# Shaping a nanobody against a DUF3303 protein

The target is a DUF3303 domain-containing protein from Chloroflexota, possibly just one domain of it.

Target sequence: MERYLIESPHTTEDCDRAVKEIHAAGYLHWFEWGCEDGNHSAWAIVEAESLEHAKQIVPWMFRGKARFIKLTKYEIADKLHHEKDG

Starting nanobody: EVQLLESGGGEVQPGGSLRLSCAASGFTVSRSIMSWYRQAPGKQREWVSVIDMVGDTGYAESVKGRFTISRDNAKNTLYLQMSSLRAEDTAVYYCAKLKQTPRASLSPDNYYWGQGTLVTVKP

In silico complex, binder last:
Amino acid sequence: MERYLIESPHTTEDCDRAVKEIHAAGYLHWFEWGCEDGNHSAWAIVEAESLEHAKQIVPWMFRGKARFIKLTKYEIADKLHHEKDG
Amino acid sequence: EVQLLESGGGEVQPGGSLRLSCAASGFTVSRSIMSWYRQAPGKQREWVSVIDMVGDTGYAESVKGRFTISRDNAKNTLYLQMSSLRAEDTAVYYCAKLKQTPRASLSPDNYYWGQGTLVTVKP
């Protein structure tokens, strides 16, 4: 399983619709929203087998604007060890 | 209680067609993200297709243009129409509903599963 950061921008007009659709699908609690801060995007970190798999949780109308970033979690020891060896 | 029951599997010649059905109970198919998965012998279960609550669909690249997911809201039933079948399509096909859990994961343990229906594409 890989971890993907999903960034789903939306217009102010679409904000209520996006929340409603994700809530109806049952995944609202996976998303964090920037609307109160004036950043009209939603974000989630999702475990998925692939990028294509991760896309299925974003409503169709927003998938074209969404970004999907494969995440790597570094351990501090791994970074320091690698640099010392290099 | 969520229950999923697949049917419609069988043996078919290359280039043939089958329609799989998934009768659902304990929830409303049209208000859910519903998926088909498959598992060939010795392989990991793989995603095949998805339909969301507004009727939008997605497909794995290996089945695009050959498979069509759909649903009948009155019957609370999910379908997979498979066409132009190939030997590599041989697998047990599963209907799946993603769980509503705090864990943001599409891993197999975060789904409700049916028992599966076997599709065999003969040489």

The target's site includes a largely helical stretch from A24 to W30, a strand from I45 to A48, and a helix carrying E52, H53 and Q56. Numbering is sequential along each chain and follows no antibody scheme.

All structures and outcomes here are computed predictions, untested by experiment. Each variant makes its replacements in the current lead, the best binder so far.

## P to D at position 102, A to P at 104, S to A at 107

Problem: Say we engineer these CDR3 replacements into the binder. Gain, loss, or no real change in predicted binding?

Solution: A large predicted gain. Binder P104 keeps alanine's contacts with target W30, V46 and E47 and adds I45; its ring may also stiffen the loop. Binder positions 102 and 107 keep their contacts, while M53 gains a backbone hydrogen bond to target A25. No replacement can be credited alone, and all three carry forward in the current lead.

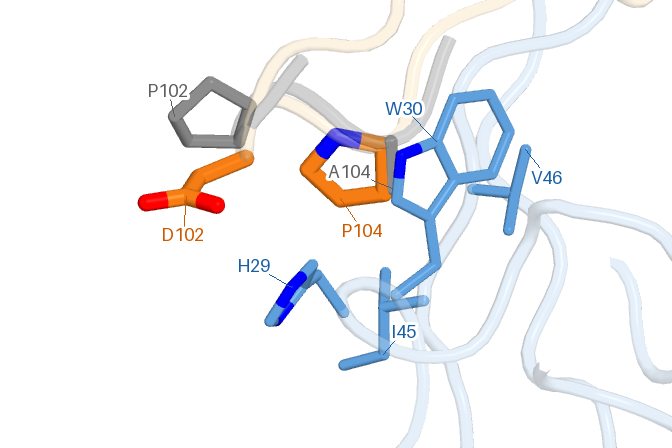
A to P at position 104 and P to D at 102 near target H29, W30, I45 and V46, with old side chains gray, new ones orange and target residues blue. The close-ups each come from a single predicted structure, whose polar contacts are dashed; some don't hold up in repeat predictions, and the text doesn't count them.

## R to N at position 103

Problem: Classify this replacement's predicted effect on binding as increased, decreased, or unchanged.

Solution: Decreased, in the model. In CDR3, R103 forms a salt bridge with target E47 and a backbone hydrogen bond to target W30. Short, neutral asparagine makes neither, so the current lead stays.

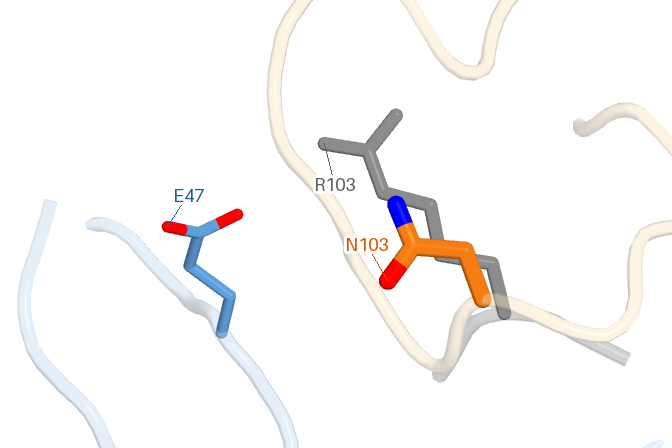
R to N at position 103, beside target E47.

## L to T at position 106

Problem: Would this CDR3 replacement help or hurt the modelled interaction?

Solution: Hurt, by a large predicted margin. Leucine rests against target W30, A48 and H53. Threonine keeps the backbone bond to target E47 and reaches I57, but loses W30 as the binder shifts. It is probably too small and polar here, and is not kept.

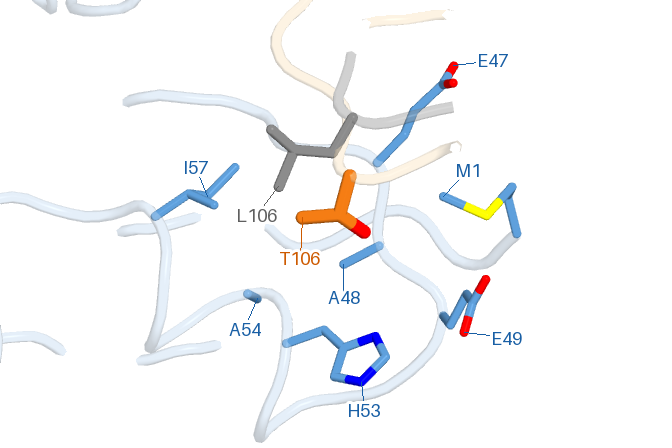
L to T at position 106, among target E47, A48, H53 and I57.

## V to T at position 50, V to M at 54, R to M at 103

Problem: Is this variant expected to keep, gain or lose binding?

Solution: It is expected to lose binding. In CDR2, M54 extends to target E21 and P59, but T50 gives up target Q56. In CDR3, uncharged M103 loses the salt bridge to target E47, a plausible contributor given the asparagine result. The current lead stands.

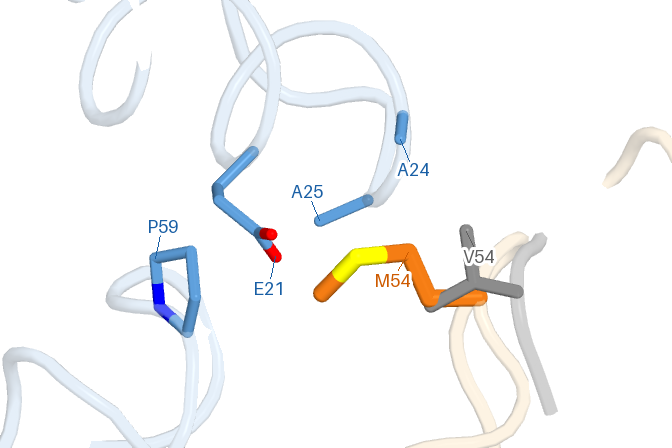
V to M at position 54, with target E21, A24, A25 and P59.

## I to M at position 33, T to N at 57, L to K at 106

Problem: Say whether these replacements raise predicted binding.

Solution: They don't; predicted binding falls sharply. In the current lead, which stays, CDR1's I33 meets target G26 and Y27, while CDR2's T57 only grazes target Q56. The variant cannot be placed reliably, so its contacts are unknown. Lysine's charge in leucine's largely nonpolar niche is one suspect.

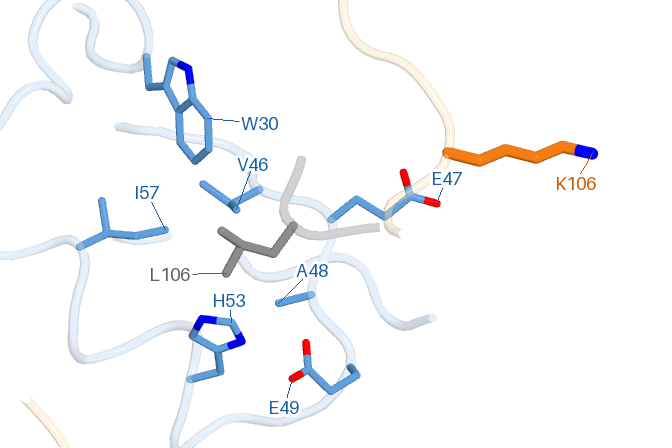
L to K at position 106, overlaid on the current lead's pose near target W30, A48 and H53.

## P to M at position 104

Problem: If this variant were made, would it lose grip on the target?

Solution: Yes, its grip is predicted to loosen greatly. Methionine retains target W30 and E47 but loses I45 and V46, and binder T101 and R103 lose their backbone bonds to target W30. Proline, which stays, may hold CDR3 in a shape that fits the strand.

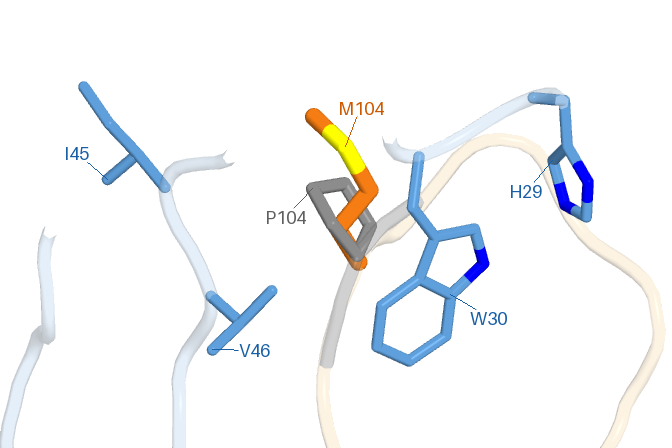
P to M at position 104, near target H29, W30, I45 and V46.

## I to S at position 33, V to S at 50, S to K at 105

Problem: Say we build in these replacements. Gain, loss, or no real change?

Solution: A large predicted loss. Binder S33 trades packing against target G26 and Y27 for a hydrogen bond to Y27, and binder S50 loses target Q56. Binder K105 forms a salt bridge with target E47 while R103 loses its own, suggesting that they compete. None is kept.

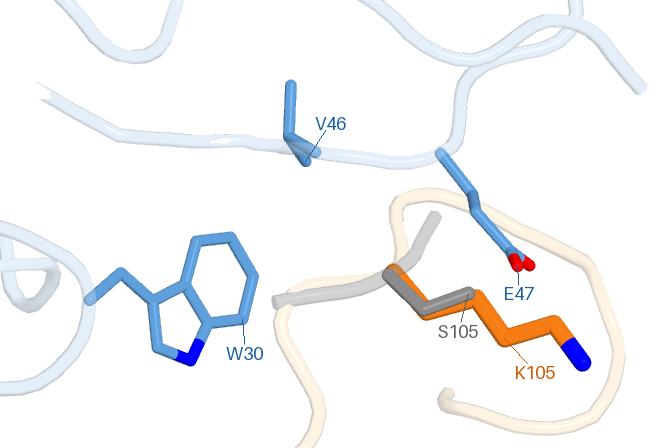
S to K at position 105, with target W30, V46 and E47.

## D to E at position 56, G to P at 58, A to T at 107

Problem: Classify this variant's predicted binding as increased, decreased, or unchanged.

Solution: Greatly decreased, in the model. In CDR2, E56 newly reaches target W60 and R63, and P58 settles against target Q56. In CDR3, T107 adds target E47. Yet hydrogen bonds disappear from binder W47 to target H53, and from binder T101 and R103 to target W30. Those losses may outweigh the additions, and the current lead remains.

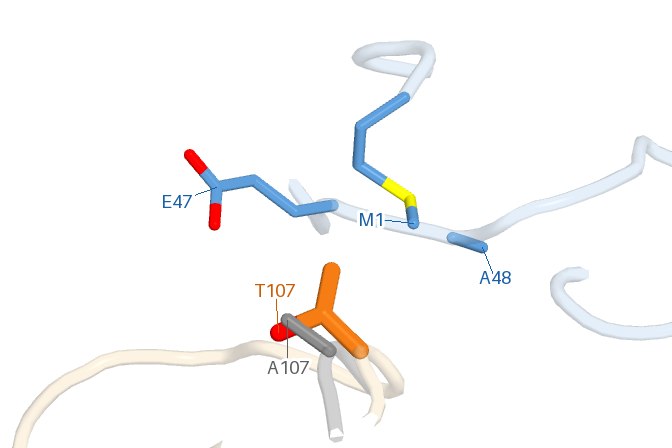
A to T at position 107, beside target M1, E47 and A48.

## L to N at position 106

Problem: Would this replacement help or hurt the interaction?

Solution: It is predicted to hurt badly, and no dependable complex emerges. Asparagine is near leucine in size but polar, which suggests that the niche between target W30, A48 and H53 needs a hydrophobic occupant. Leucine stays.

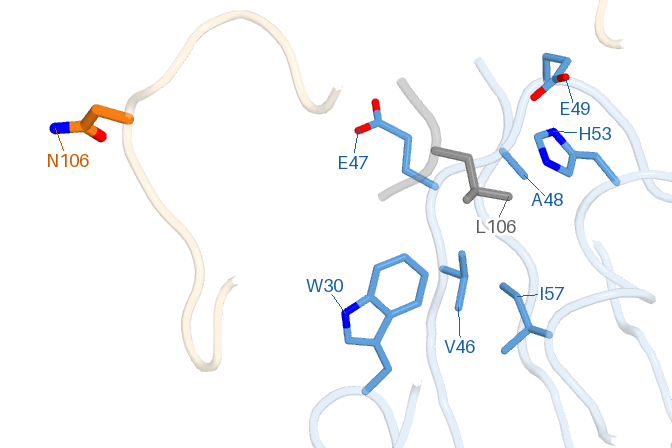
L to N at position 106, overlaid on the current lead's pose near target W30, A48 and H53.

## R to D at position 103

Problem: Should we expect this variant to keep, gain or lose binding?

Solution: Expect a large loss. Aspartate gives up arginine's bonds to target W30 and E47. It fares worse than neutral asparagine, plausibly because its negative charge repels E47. Arginine stays.

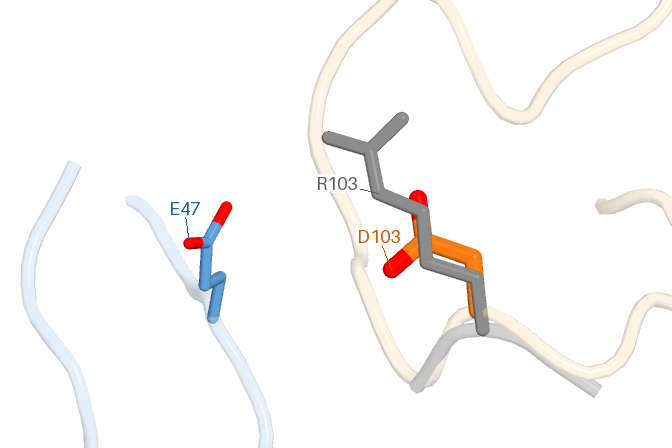
R to D at position 103, beside target E47.

## M to F at position 53, D to L at 56, D to L at 102

Problem: Say whether this combination raises predicted binding.

Solution: It doesn't; predicted binding drops steeply, with no trustworthy placement. In the current lead, which stands, M53 lies against target A25 and G26, while both aspartates make little contact. A rigid ring may fit poorly at position 53, but the cause is unresolved.

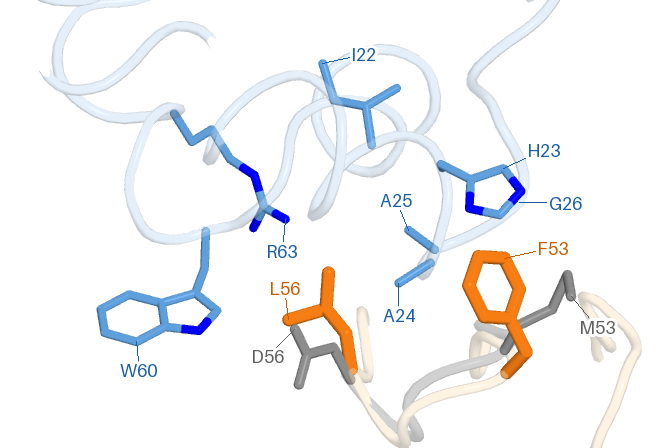
M to F at position 53 and D to L at 56, overlaid on the current lead's pose near target A25, G26, W60 and R63.

## D to N at position 52, T to N at 101, L to Y at 106

Problem: If made, would this variant lose its grip?

Solution: Yes, its modelled grip loosens greatly, and its placement is uncertain. Beforehand, binder D52 touches target A25, and binder T101 bonds to target W30. Tyrosine may be too bulky for leucine's niche, though the effects cannot be separated. The variant is dropped.

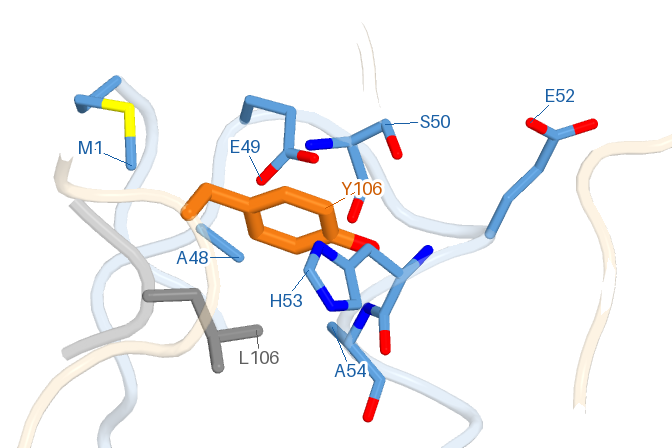
L to Y at position 106, overlaid on the current lead's pose near target A48, E49 and H53.

## I to Q at position 33, Q to Y at 100, R to K at 103

Problem: Say we introduce these replacements. Gain, loss, or no real change?

Solution: A large predicted loss. Binder Q33 exchanges packing for a hydrogen bond to target Y27, and binder Y100 finds no steady partner. Binder K103 keeps the backbone bond to target W30 but misses the E47 salt bridge, so positive charge alone may not suffice. None carries forward.

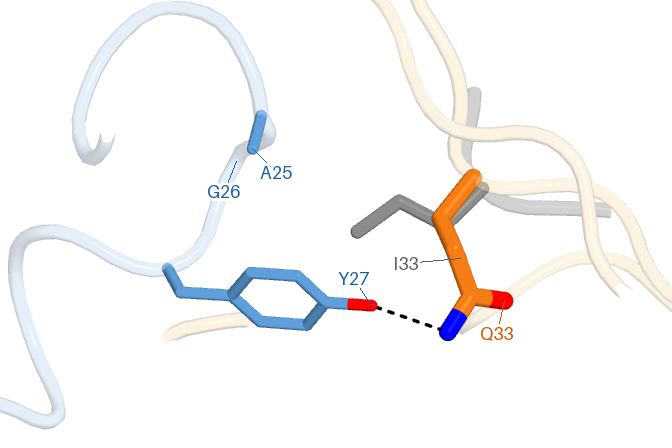
I to Q at position 33, with target A25, G26 and Y27.

## D to Y at position 52, M to Y at 53, S to N at 105

Problem: Classify the predicted effect on binding as increased, decreased, or unchanged.

Solution: Sharply decreased in the model, with no reliable bound arrangement. The tyrosines may crowd CDR2 against target A25, and asparagine may disturb serine's hydrogen bond to target E47. The current lead holds.

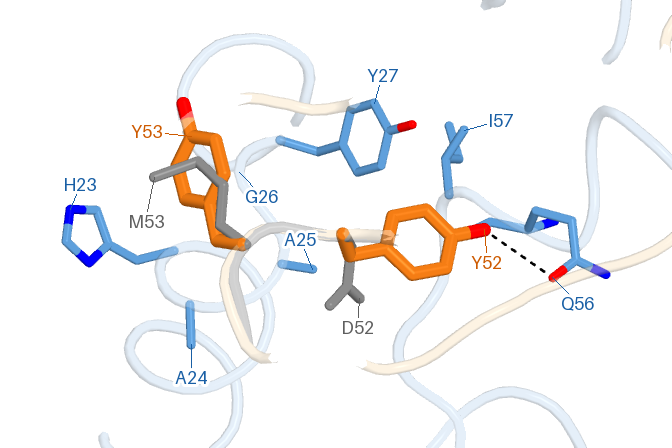
M to Y at position 53 and D to Y at 52, near target A24, A25, G26 and Y27.

## V to F at position 54, P to L at 104, S to K at 105

Problem: Would these replacements help or hurt?

Solution: Hurt, severely, by prediction. The binder shifts, and its position 54 leaves target A24 and A25 for a patch including I22 and W60. Binder L104 loses target I45, and binder K105 touches target E47 without serine's hydrogen bond. The new patch apparently cannot compensate, and the variant is set aside.

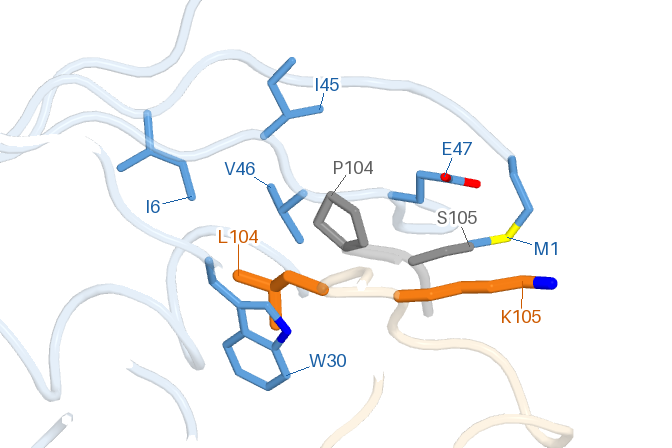
P to L at position 104 and S to K at 105, near target W30, I45, V46 and E47.

## D to N at position 52

Problem: Is this variant expected to keep, gain or lose binding?

Solution: It is expected to gain binding, and becomes the current lead. In CDR2, asparagine rests on target A25 just as aspartate does, while binder S105 adds packing against target E47. These contacts explain little; a neutral amide may simply be easier to bury beside alanine. The earlier loss involving this replacement therefore probably owes more to its companions.

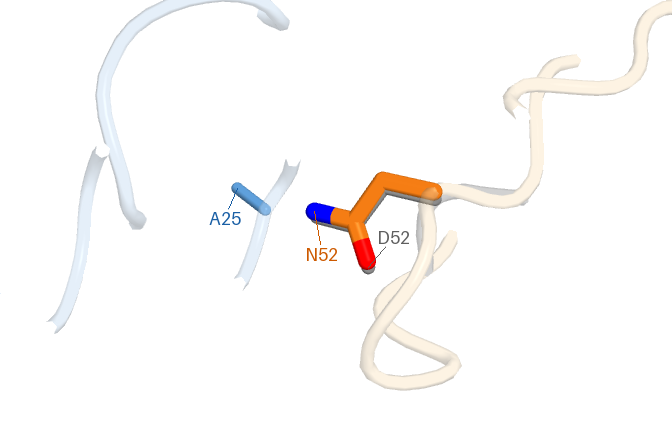
D to N at position 52, beside target A25.

## What this target wants from a binder

The best design overall carries N52, D102, P104 and A107, and is predicted to bind far better than the start, with a confidently modelled interface.

Final sequence: EVQLLESGGGEVQPGGSLRLSCAASGFTVSRSIMSWYRQAPGKQREWVSVINMVGDTGYAESVKGRFTISRDNAKNTLYLQMSSLRAEDTAVYYCAKLKQTDRPSLAPDNYYWGQGTLVTVKP

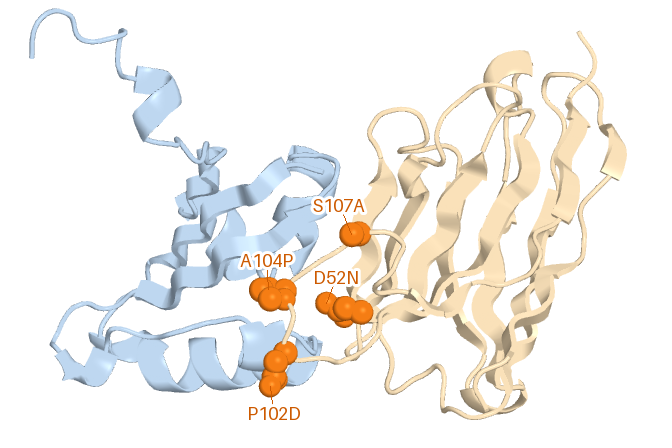
The whole final complex, with the target pale blue, the binder pale orange and side chains that differ from the start as orange spheres.

The predictions favor a CDR3 fitted against target W30 and the strand around E47. In the binder, that means arginine at 103 for the salt bridge, proline at 104 for shape and packing, and leucine at 106 for the hydrophobic niche. Single replacements support each choice, whereas serine at 105 is tested only in combinations.

Around this core, the predictions favor neutral asparagine over aspartate at binder position 52. More tentatively, they favor nonpolar I33, V50, M53 and V54, with framework W47 hydrogen-bonded to target H53. They disfavor negative charge at binder position 103, polar side chains at 106 and, judging from combinations alone, aromatic rings at 52 to 54. They also argue against new peripheral contacts that come at the expense of the bonds to target W30 and E47.